# Nanobody substitutions against a thioredoxin family protein

The target was a thioredoxin family protein from Thermodesulfobacteriota, possibly a single domain of it. The site took in the Gly46–Met49 loop, the Asn58–Val62 strand, nearby Lys64, and helical residues including Asn40, Ala43 and Tyr78, numbered along the target sequence.

All structures and outcomes described here were computed, and none was measured.

Target sequence: MKIEVLGSGCKKCEELYENTKTALFELQKDIILEKISDVNYIAKMGVFMTPALVINGNVVSVGKSLSKDEIKTKILEYSKNE

Starting nanobody (VHH): QVQLQESGGGSVQPGGSLTLSCAASGYTSSLVNMGWFRQAPGKENEGVAAIDISDGETTYADSVKGRFTISRDNAKDTVYLRMNSLKPEDTAIYYCASHARIEGRPGLKVYWGQGTQVTVSS

Predicted complex (target, then binder):
């Protein structure tokens, strides 16, 4: 499983990234987490406003700073479908 | 499947106003948001404004805050972008886009319109 946080340099972007790190630590999962700031990639994914959360190449949230618990829920949903 | 069709583009003078429309058709109950990107000549795509369908929350690029307003007609799967105080740097092709749920699976699929030209020049 690969998780990407799209966007940097904004308050919500940094909050989402930190909340994602915390969620992964609390789940005790060895999951690849990347922070993506490439404007072309972000636009290609249809992300109107940063930040975005992407799991296995699928956008699951756009323009929101999710809580760590919301992020855990999204991760677990993807784990059950895989 | 969802189809998106933009309308309302055109030419205006600086300081003018213009309203774009994006009509969604097809399996529109799957939509989670709708919004606008723009691509100016020689530049990359830029997100402009978006609206969340479930709670109505809006987001705007800093470059358009206070000048542009996104709204949705609940009865017609249609989103509007009202653009006021237009500047030459707002000249671009404006694309409607939307994320939609994939039935029975987590994740979102993105749909794009074909674009509508907005030109701001004296």
């Amino acid at each position: 499983m690969k998780i990407e946080v799209l966007g940097s340099g904004c308050k919500k972007c940094e909050e989402l990234y930190e909340n994602t790190k915390t969620a992964l630590f609390e789940l005790q999962k060895d999951i690849i987490l990347e922070k993506i700031s490439d404007v072309n990639y972000i636009a290609k994914m249809g992300v109107f406003m940063t930040p975005a959360l992407v799991i296995n190449g699928n956008v699951v949230s756009v323009g929101k700073s999710l809580s760590k618990d919301e992020i855990k829920t999204k991760i677990l949903e993807y784990s059950k479908n895989e | 499947q969802v189809q998106l069709q933009e309308s309302g583009g055109g030419s205006v003078q600086p300081g003018g106003s213009l309203t774009l429309s994006c009509a969604a058709s097809g399996y529109t109950s799957s939509l989670v948001n709708m919004g606008w990107f723009r691509q100016a000549p020689g530049k990359e795509n830029e997100g402009v404004a978006a609206i969340d369908i479930s709670d109505g929350e809006t987001t705007y690029a800093d470059s358009v805050k206070g000048r542009f307003t996104i709204s949705r007609d609940n009865a017609k799967d249609t989103v509007y972008l009202r653009m006021n105080s237009l500047k030459p740097e707002d000249t671009a092709i404006y694309y409607c886009a939307s994320h939609a749920r994939i039935e029975g699976r987590p994740g979102l699929k993105v749909y794009w319109g074909q674009g509508t030209q907005v030109t701001v020049s004296s």

Nanobody numbering also runs sequentially along the chain. Each variant was made from, and compared with, the template, meaning the best design up to that point.

## Around the target's Phe48 and Tyr78

The G35R/G107D variant was predicted to bind less avidly than the template. In CDR1, Gly35 had grazed the target's Phe48, while the backbone of CDR3's Gly107 had hydrogen-bonded to the target's Tyr78. With both glycines replaced by charged residues, no reliable complex emerged, and either could have been responsible.

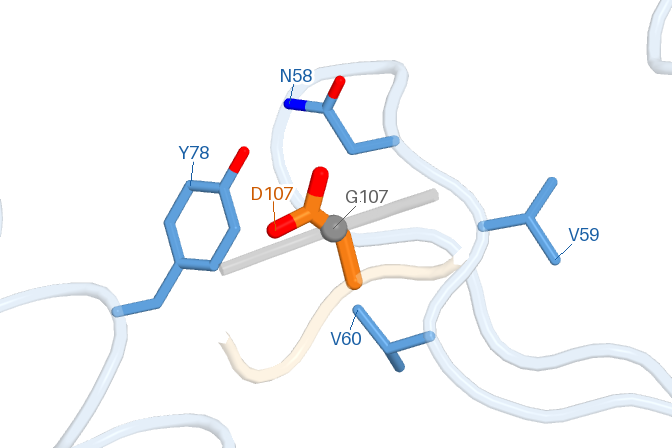
G107D, with the old residue in gray, the new side chain in orange, and the target's Asn58, Val59, Val60 and Tyr78 in blue. In every panel, a dashed line is a polar contact in that particular model; the text counts only contacts that most of the models share.

N33I, in CDR1, decreased the predicted affinity. Asn33 had only brushed the target's Phe48 and Val62. Isoleucine might seem to suit such hydrophobic neighbours, but the variant could not be placed with confidence, perhaps because the branched side chain fitted poorly.

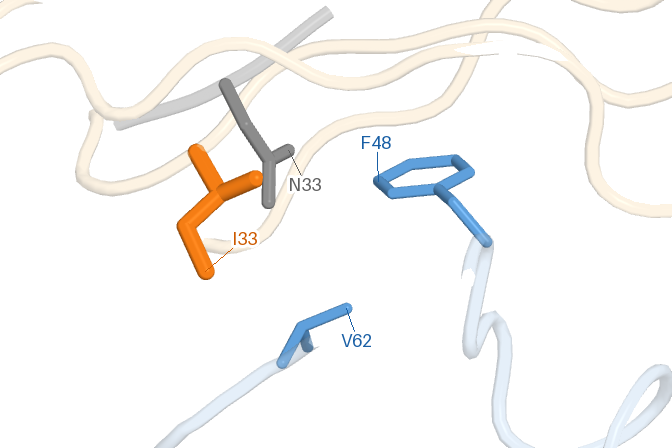
N33I beside the target's Phe48 and Val62.

Modelled binding with A97V held about level, and the template was retained. At the base of CDR3, alanine and valine both rested against the target's Phe48, so the extra methyl groups were apparently tolerated without adding anything.

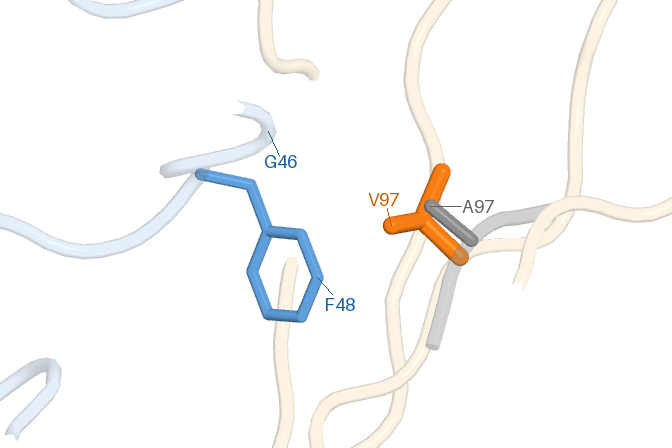
A97V with the target's Gly46 and Phe48.

Predicted binding after R105P was about the same, so this substitution was not kept either. Arg105 in CDR3 had no consistent partner, and proline just reached the target's Asn81. The binder's Asp52 gained contact with Met49 and its Leu108 with Ser61 and Val62, while its Phe37 left Val47 and its Asp55 lost a salt bridge to Lys64. These shifts may have cancelled out.

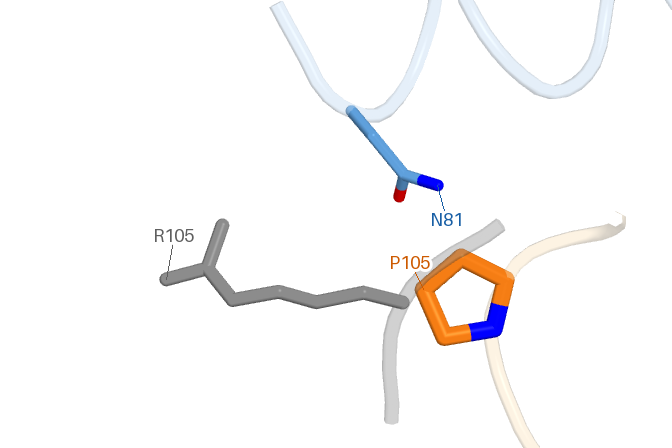
R105P near the target's Asn81.

## CDR3 along the target's loop and strand

The H99W substitution seemed to hurt in the model. The binder's His99 had hydrogen-bonded to the backbone of the target's Gly46 and lain against Gly46, Phe48 and Val62. Tryptophan gave no dependable binding arrangement, suggesting that its double ring could not take over this close-fitting polar role.

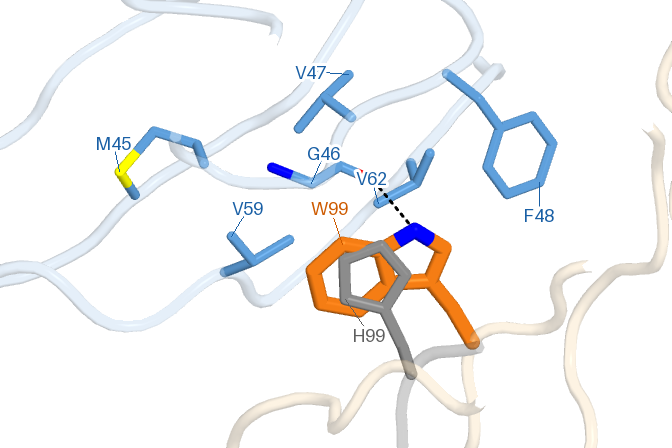
H99W among the target's Met45, Gly46, Val47, Phe48, Val59 and Val62.

The S98N/L108E variant was expected to bind less avidly than the template. The binder's Ser98 had lightly touched the target's Phe48, and Leu108 had formed a backbone-to-backbone hydrogen bond with Val59 while covering Val59 and Val60. The new complex was uncertain. A carboxylate would be a poor match for those valines, although L108E was not tested alone.

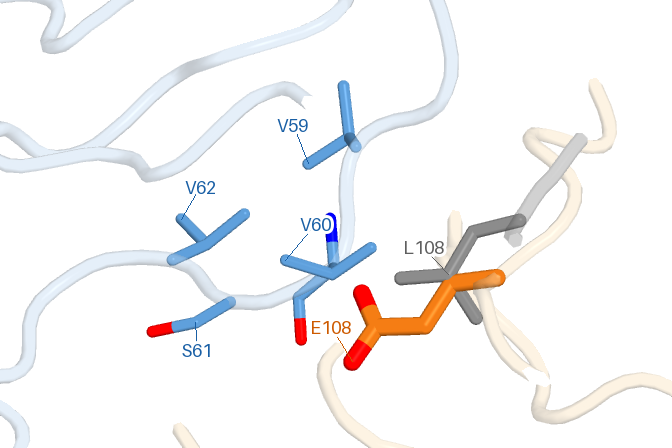
L108E beside the target's Val59, Val60, Ser61 and Val62.

S98K lowered the computed affinity and left the binder without a well-defined position on the target. Since Ser98 had only skimmed the target's Phe48, a lost contact was an unlikely cause. The long, charged lysine may have been hard to accommodate at the base of CDR3.

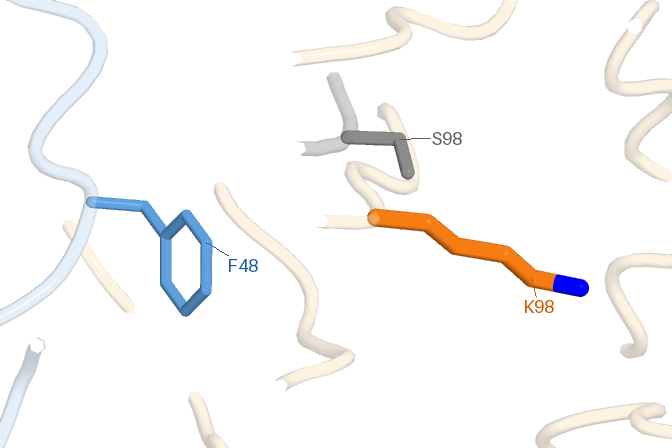
S98K near the target's Phe48.

Predicted binding with G107S improved, and this variant became the template. The backbone hydrogen bonds from the binder's residues 106 and 107 to the target's Tyr78 disappeared. Serine instead lightly touched Asn58, Val59, Val60, Tyr78 and Glu82, and the binder's Leu108 extended its contact to Ser61. The loop may have settled more favorably along the strand.

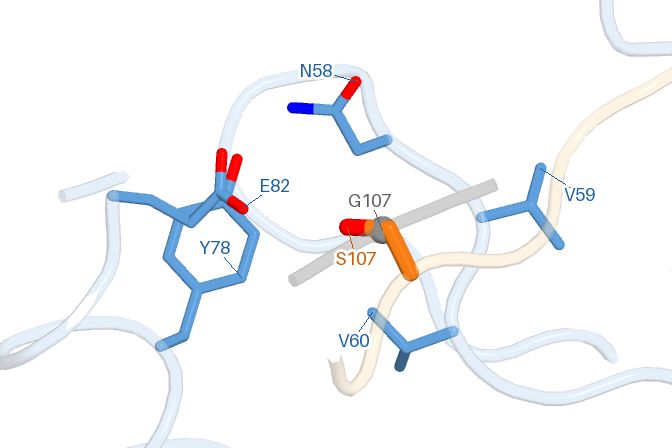
G107S with the target's Asn58, Val59, Val60, Tyr78 and Glu82.

Modelled binding after H99F was much weaker, with no trustworthy complex. The binder's His99 had still been hydrogen-bonding to the target's Gly46 backbone and contacting Val62. Phenylalanine cannot supply that bond, and together with the tryptophan result this suggested that an aromatic ring alone was insufficient.

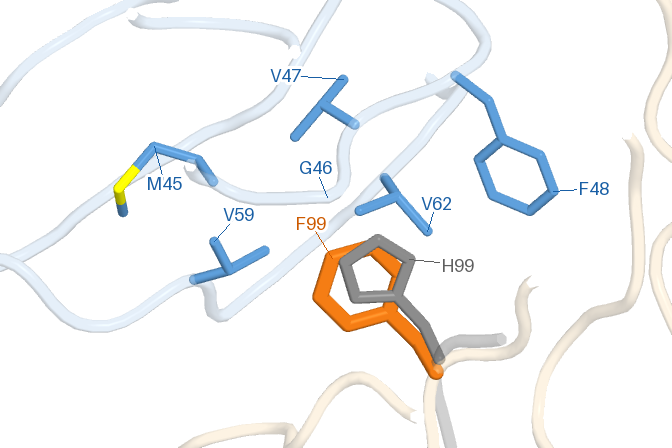
H99F among the target's Met45, Gly46, Val47, Phe48, Val59 and Val62.

## CDR2 and CDR3 across the site

The S54G/S107I pair seemed to help predicted binding, and both substitutions entered the template. In CDR2, glycine gave up Ser54's hydrogen bond to the target's Lys64 and found no lasting replacement. In CDR3, isoleucine turned serine's glancing contacts into firm packing on the target's Asn58 and Tyr78. Better filling of that space was a plausible explanation, but neither substitution was isolated.

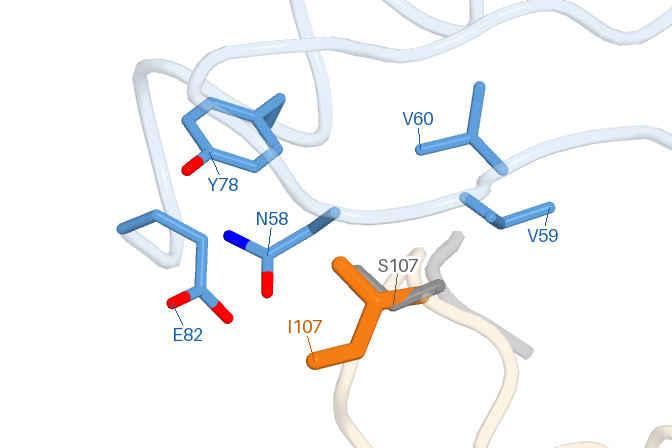
S107I with the target's Asn58, Val59, Val60, Tyr78 and Glu82.

The H99E/R105T variant was predicted to bind far less avidly than the template and yielded no credible arrangement. It removed both His99, hydrogen-bonded to the target's Gly46 backbone, and Arg105, which by then formed a salt bridge with the target's Glu82. Glutamate normally cannot donate a hydrogen bond and threonine has no charge, so either could have contributed.

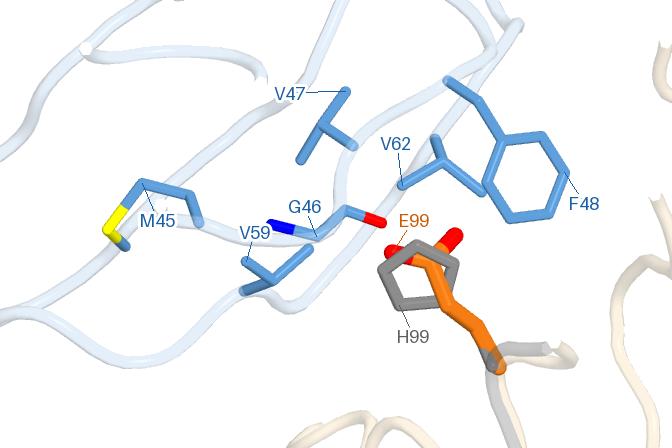
H99E among the target's Met45, Gly46, Val47, Phe48, Val59 and Val62.

L108Y reduced the modelled affinity. Tyrosine kept leucine's backbone hydrogen bond to the target's Val59 and its packing on Val59, Val60 and Ser61. Elsewhere, the binder's His99 gained a hydrogen bond to the Met45 backbone and its Asp52 lost contact with Met49. The larger ring reached no new partners, but the contacts did not clearly explain the decline.

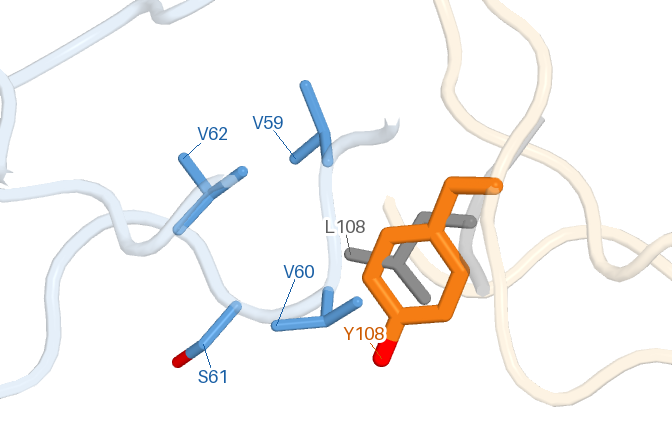
L108Y beside the target's Val59, Val60, Ser61 and Val62.

Computed binding with A50D/H99N worsened. In CDR2, aspartate stayed against the target's Phe48 and Met49, putting a charge where alanine had met nonpolar surface. Asparagine kept His99's contact with the target's Val62 but not its hydrogen bond to Gly46. The binder's Phe37 and Trp112 also parted from Gly46, and its Asp52 from Met49. Either substitution might have loosened the hold on this loop.

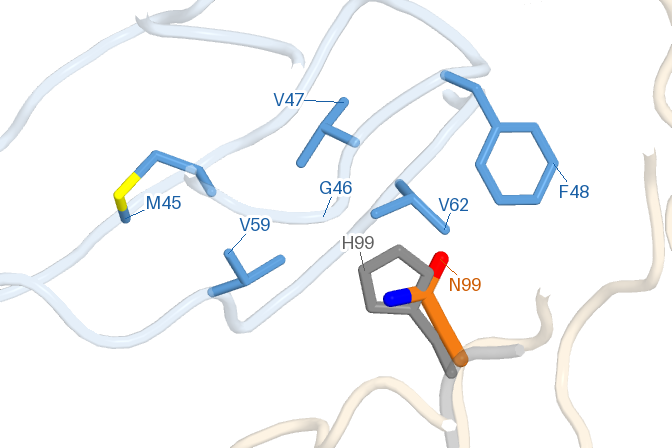
H99N among the target's Met45, Gly46, Val47, Phe48, Val59 and Val62.

## The CDR1 floor and the length of CDR3

Predicted binding after G35F was far weaker. Phenylalanine packed against the target's Phe48, which glycine had hardly reached. However, the binder's Asn33 lost Phe48, and framework Phe37 lost the target's Ala43 and Gly46. The added ring probably propped the surfaces apart, costing more than its own contact supplied.

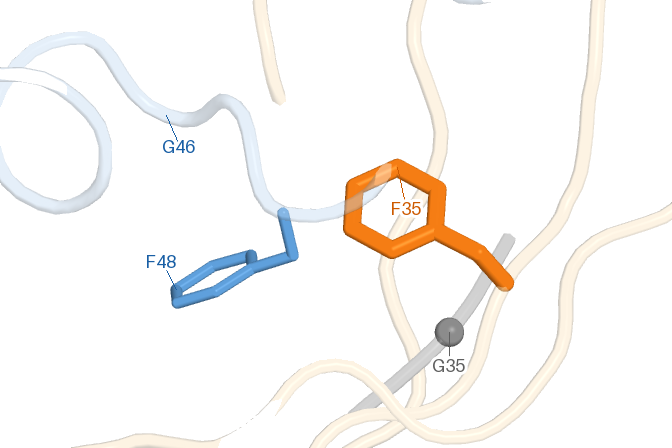
G35F with the target's Gly46 and Phe48.

The I102G substitution seemed to hurt modelled binding, although neither residue at this CDR3 position consistently touched the target. The binder's His99 gained contact with Phe48 and its Arg105 a hydrogen bond to Tyr78, while its Asp52 lost Met49. These changes offered no clear explanation, though glycine may have made the loop too flexible.

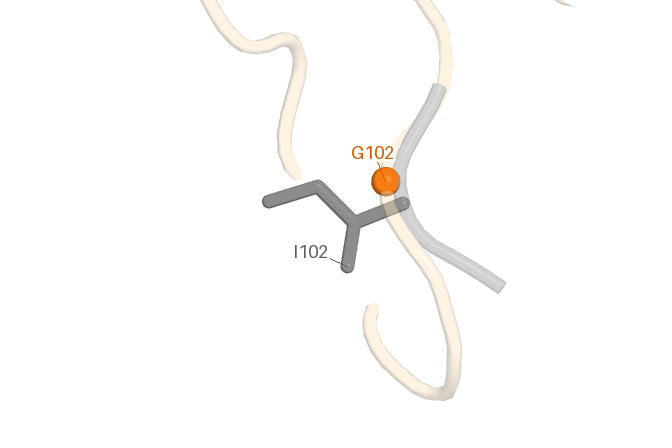
I102G, with no target residue close enough to be drawn.

The S98L/I107P variant was expected to bind much less avidly than the template, and its placement was unreliable. Leucine added bulk where the binder's Ser98 had just touched the target's Phe48. Proline removed Ile107, which had packed on the target's Asn58 and Tyr78, and would have constrained the backbone beside Leu108. Their effects could not be separated.

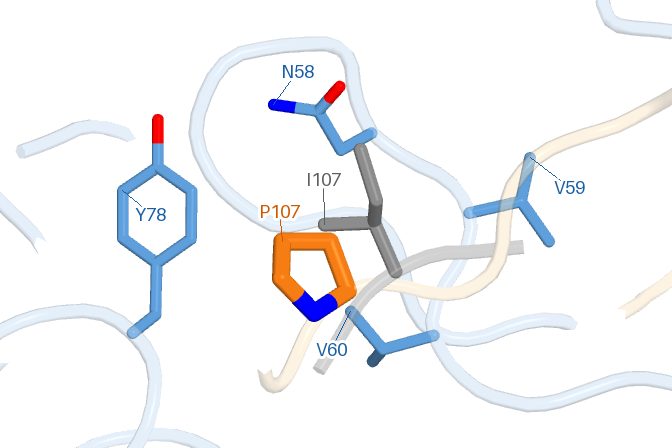
I107P with the target's Asn58, Val59, Val60 and Tyr78.

I107R decreased the predicted affinity. Arginine hydrogen-bonded to the target's Asn58 and lay against Asn58 and Glu82, and the binder's His99 picked up Phe48. Isoleucine's packing on the target's Tyr78 was lost, however, suggesting that a compact hydrophobic contact was worth more here than the new polar one.

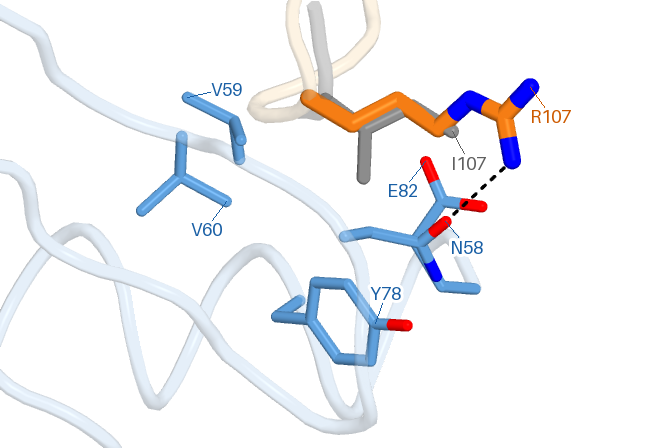
I107R with the target's Asn58, Val59, Val60, Tyr78 and Glu82.

Modelled binding with D52S/I107G worsened sharply, and no convincing complex formed. Asp52 in CDR2 had rested on the target's Met49, and Ile107 on its Asn58 and Tyr78. Shortening both side chains may have weakened separate parts of the interface at once. Gly107 had been workable in the starting design, so it could not simply take the blame.

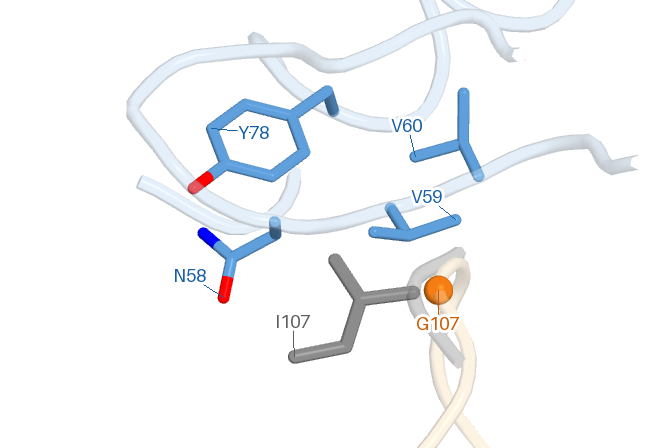
I107G with the target's Asn58, Val59, Val60 and Tyr78.

Predicted binding after G35S was much stronger, and the substitution was kept. Serine only grazed the target's Gly46, where glycine had grazed Phe48. The binder's His99 moved its hydrogen bond from the backbone of Gly46 to that of Met45 and gained contact with Val47. The target's Phe48 lost the binder's Asn33 but gained Thr59. A small side chain seemed to reseat the target loop without the crowding inferred for phenylalanine.

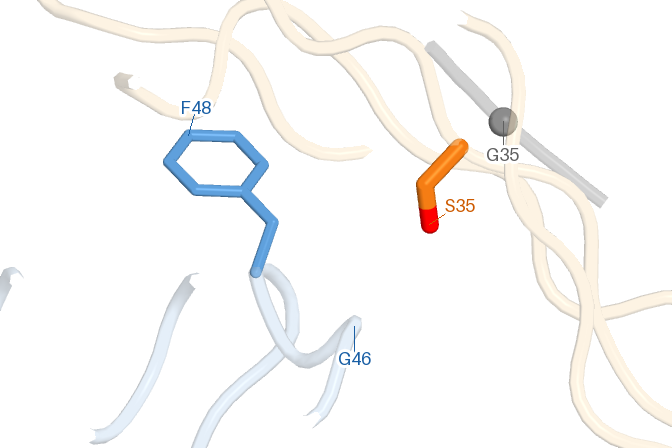
G35S with the target's Gly46 and Phe48.

## The resulting complex

The best design carried G35S/S54G/G107I relative to the start. It was predicted to bind far better than the starting nanobody, with a confidently modelled interface.

Final sequence: QVQLQESGGGSVQPGGSLTLSCAASGYTSSLVNMSWFRQAPGKENEGVAAIDIGDGETTYADSVKGRFTISRDNAKDTVYLRMNSLKPEDTAIYYCASHARIEGRPILKVYWGQGTQVTVSS

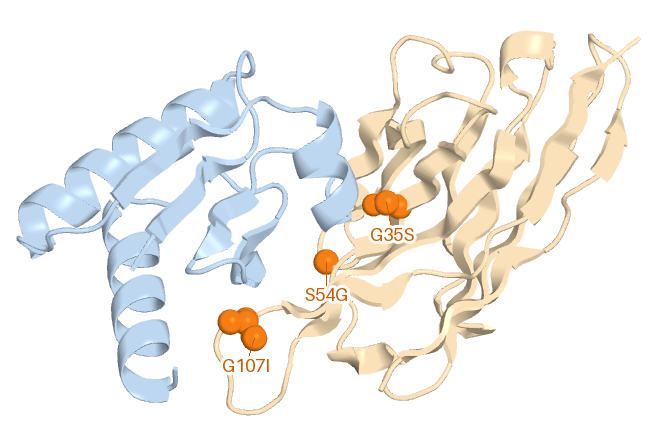
The whole final complex, with the target in pale blue, the binder in pale orange, and side chains that differ from the start as orange spheres.

## What the target wants from a binder

The predictions favored a close, largely nonpolar seat for the target's Gly46–Met49 loop, supplied by the binder's Phe37, Ala50, Thr59 and Trp112. Position 35 did best with a small serine, and position 97 accepted alanine or valine. Histidine was preferred at 99, where it hydrogen-bonded to the target backbone while packing among valines. Every variant that replaced it fared worse.

Along the target's strand, the models favored isoleucine at binder position 107, against Asn58 and Tyr78, and leucine at 108, bonded through its backbone to Val59 and covering Val59–Ser61. The binder's Pro106 packed on Glu77, Tyr78, Asn81 and Glu82. Salt bridges joined the binder's Asp52, Glu57 and Arg105 to the target's Lys64, Lys12 and Glu82, respectively, though their individual worth was not established.

The predictions argued against bulk at binder positions 35 and 98, larger rings at 99, isoleucine at 33, glycine at 102, arginine at 107 and tyrosine at 108. Acidic residues at 50, 99, 107 and 108 looked unfavorable too, but were tried only alongside other substitutions.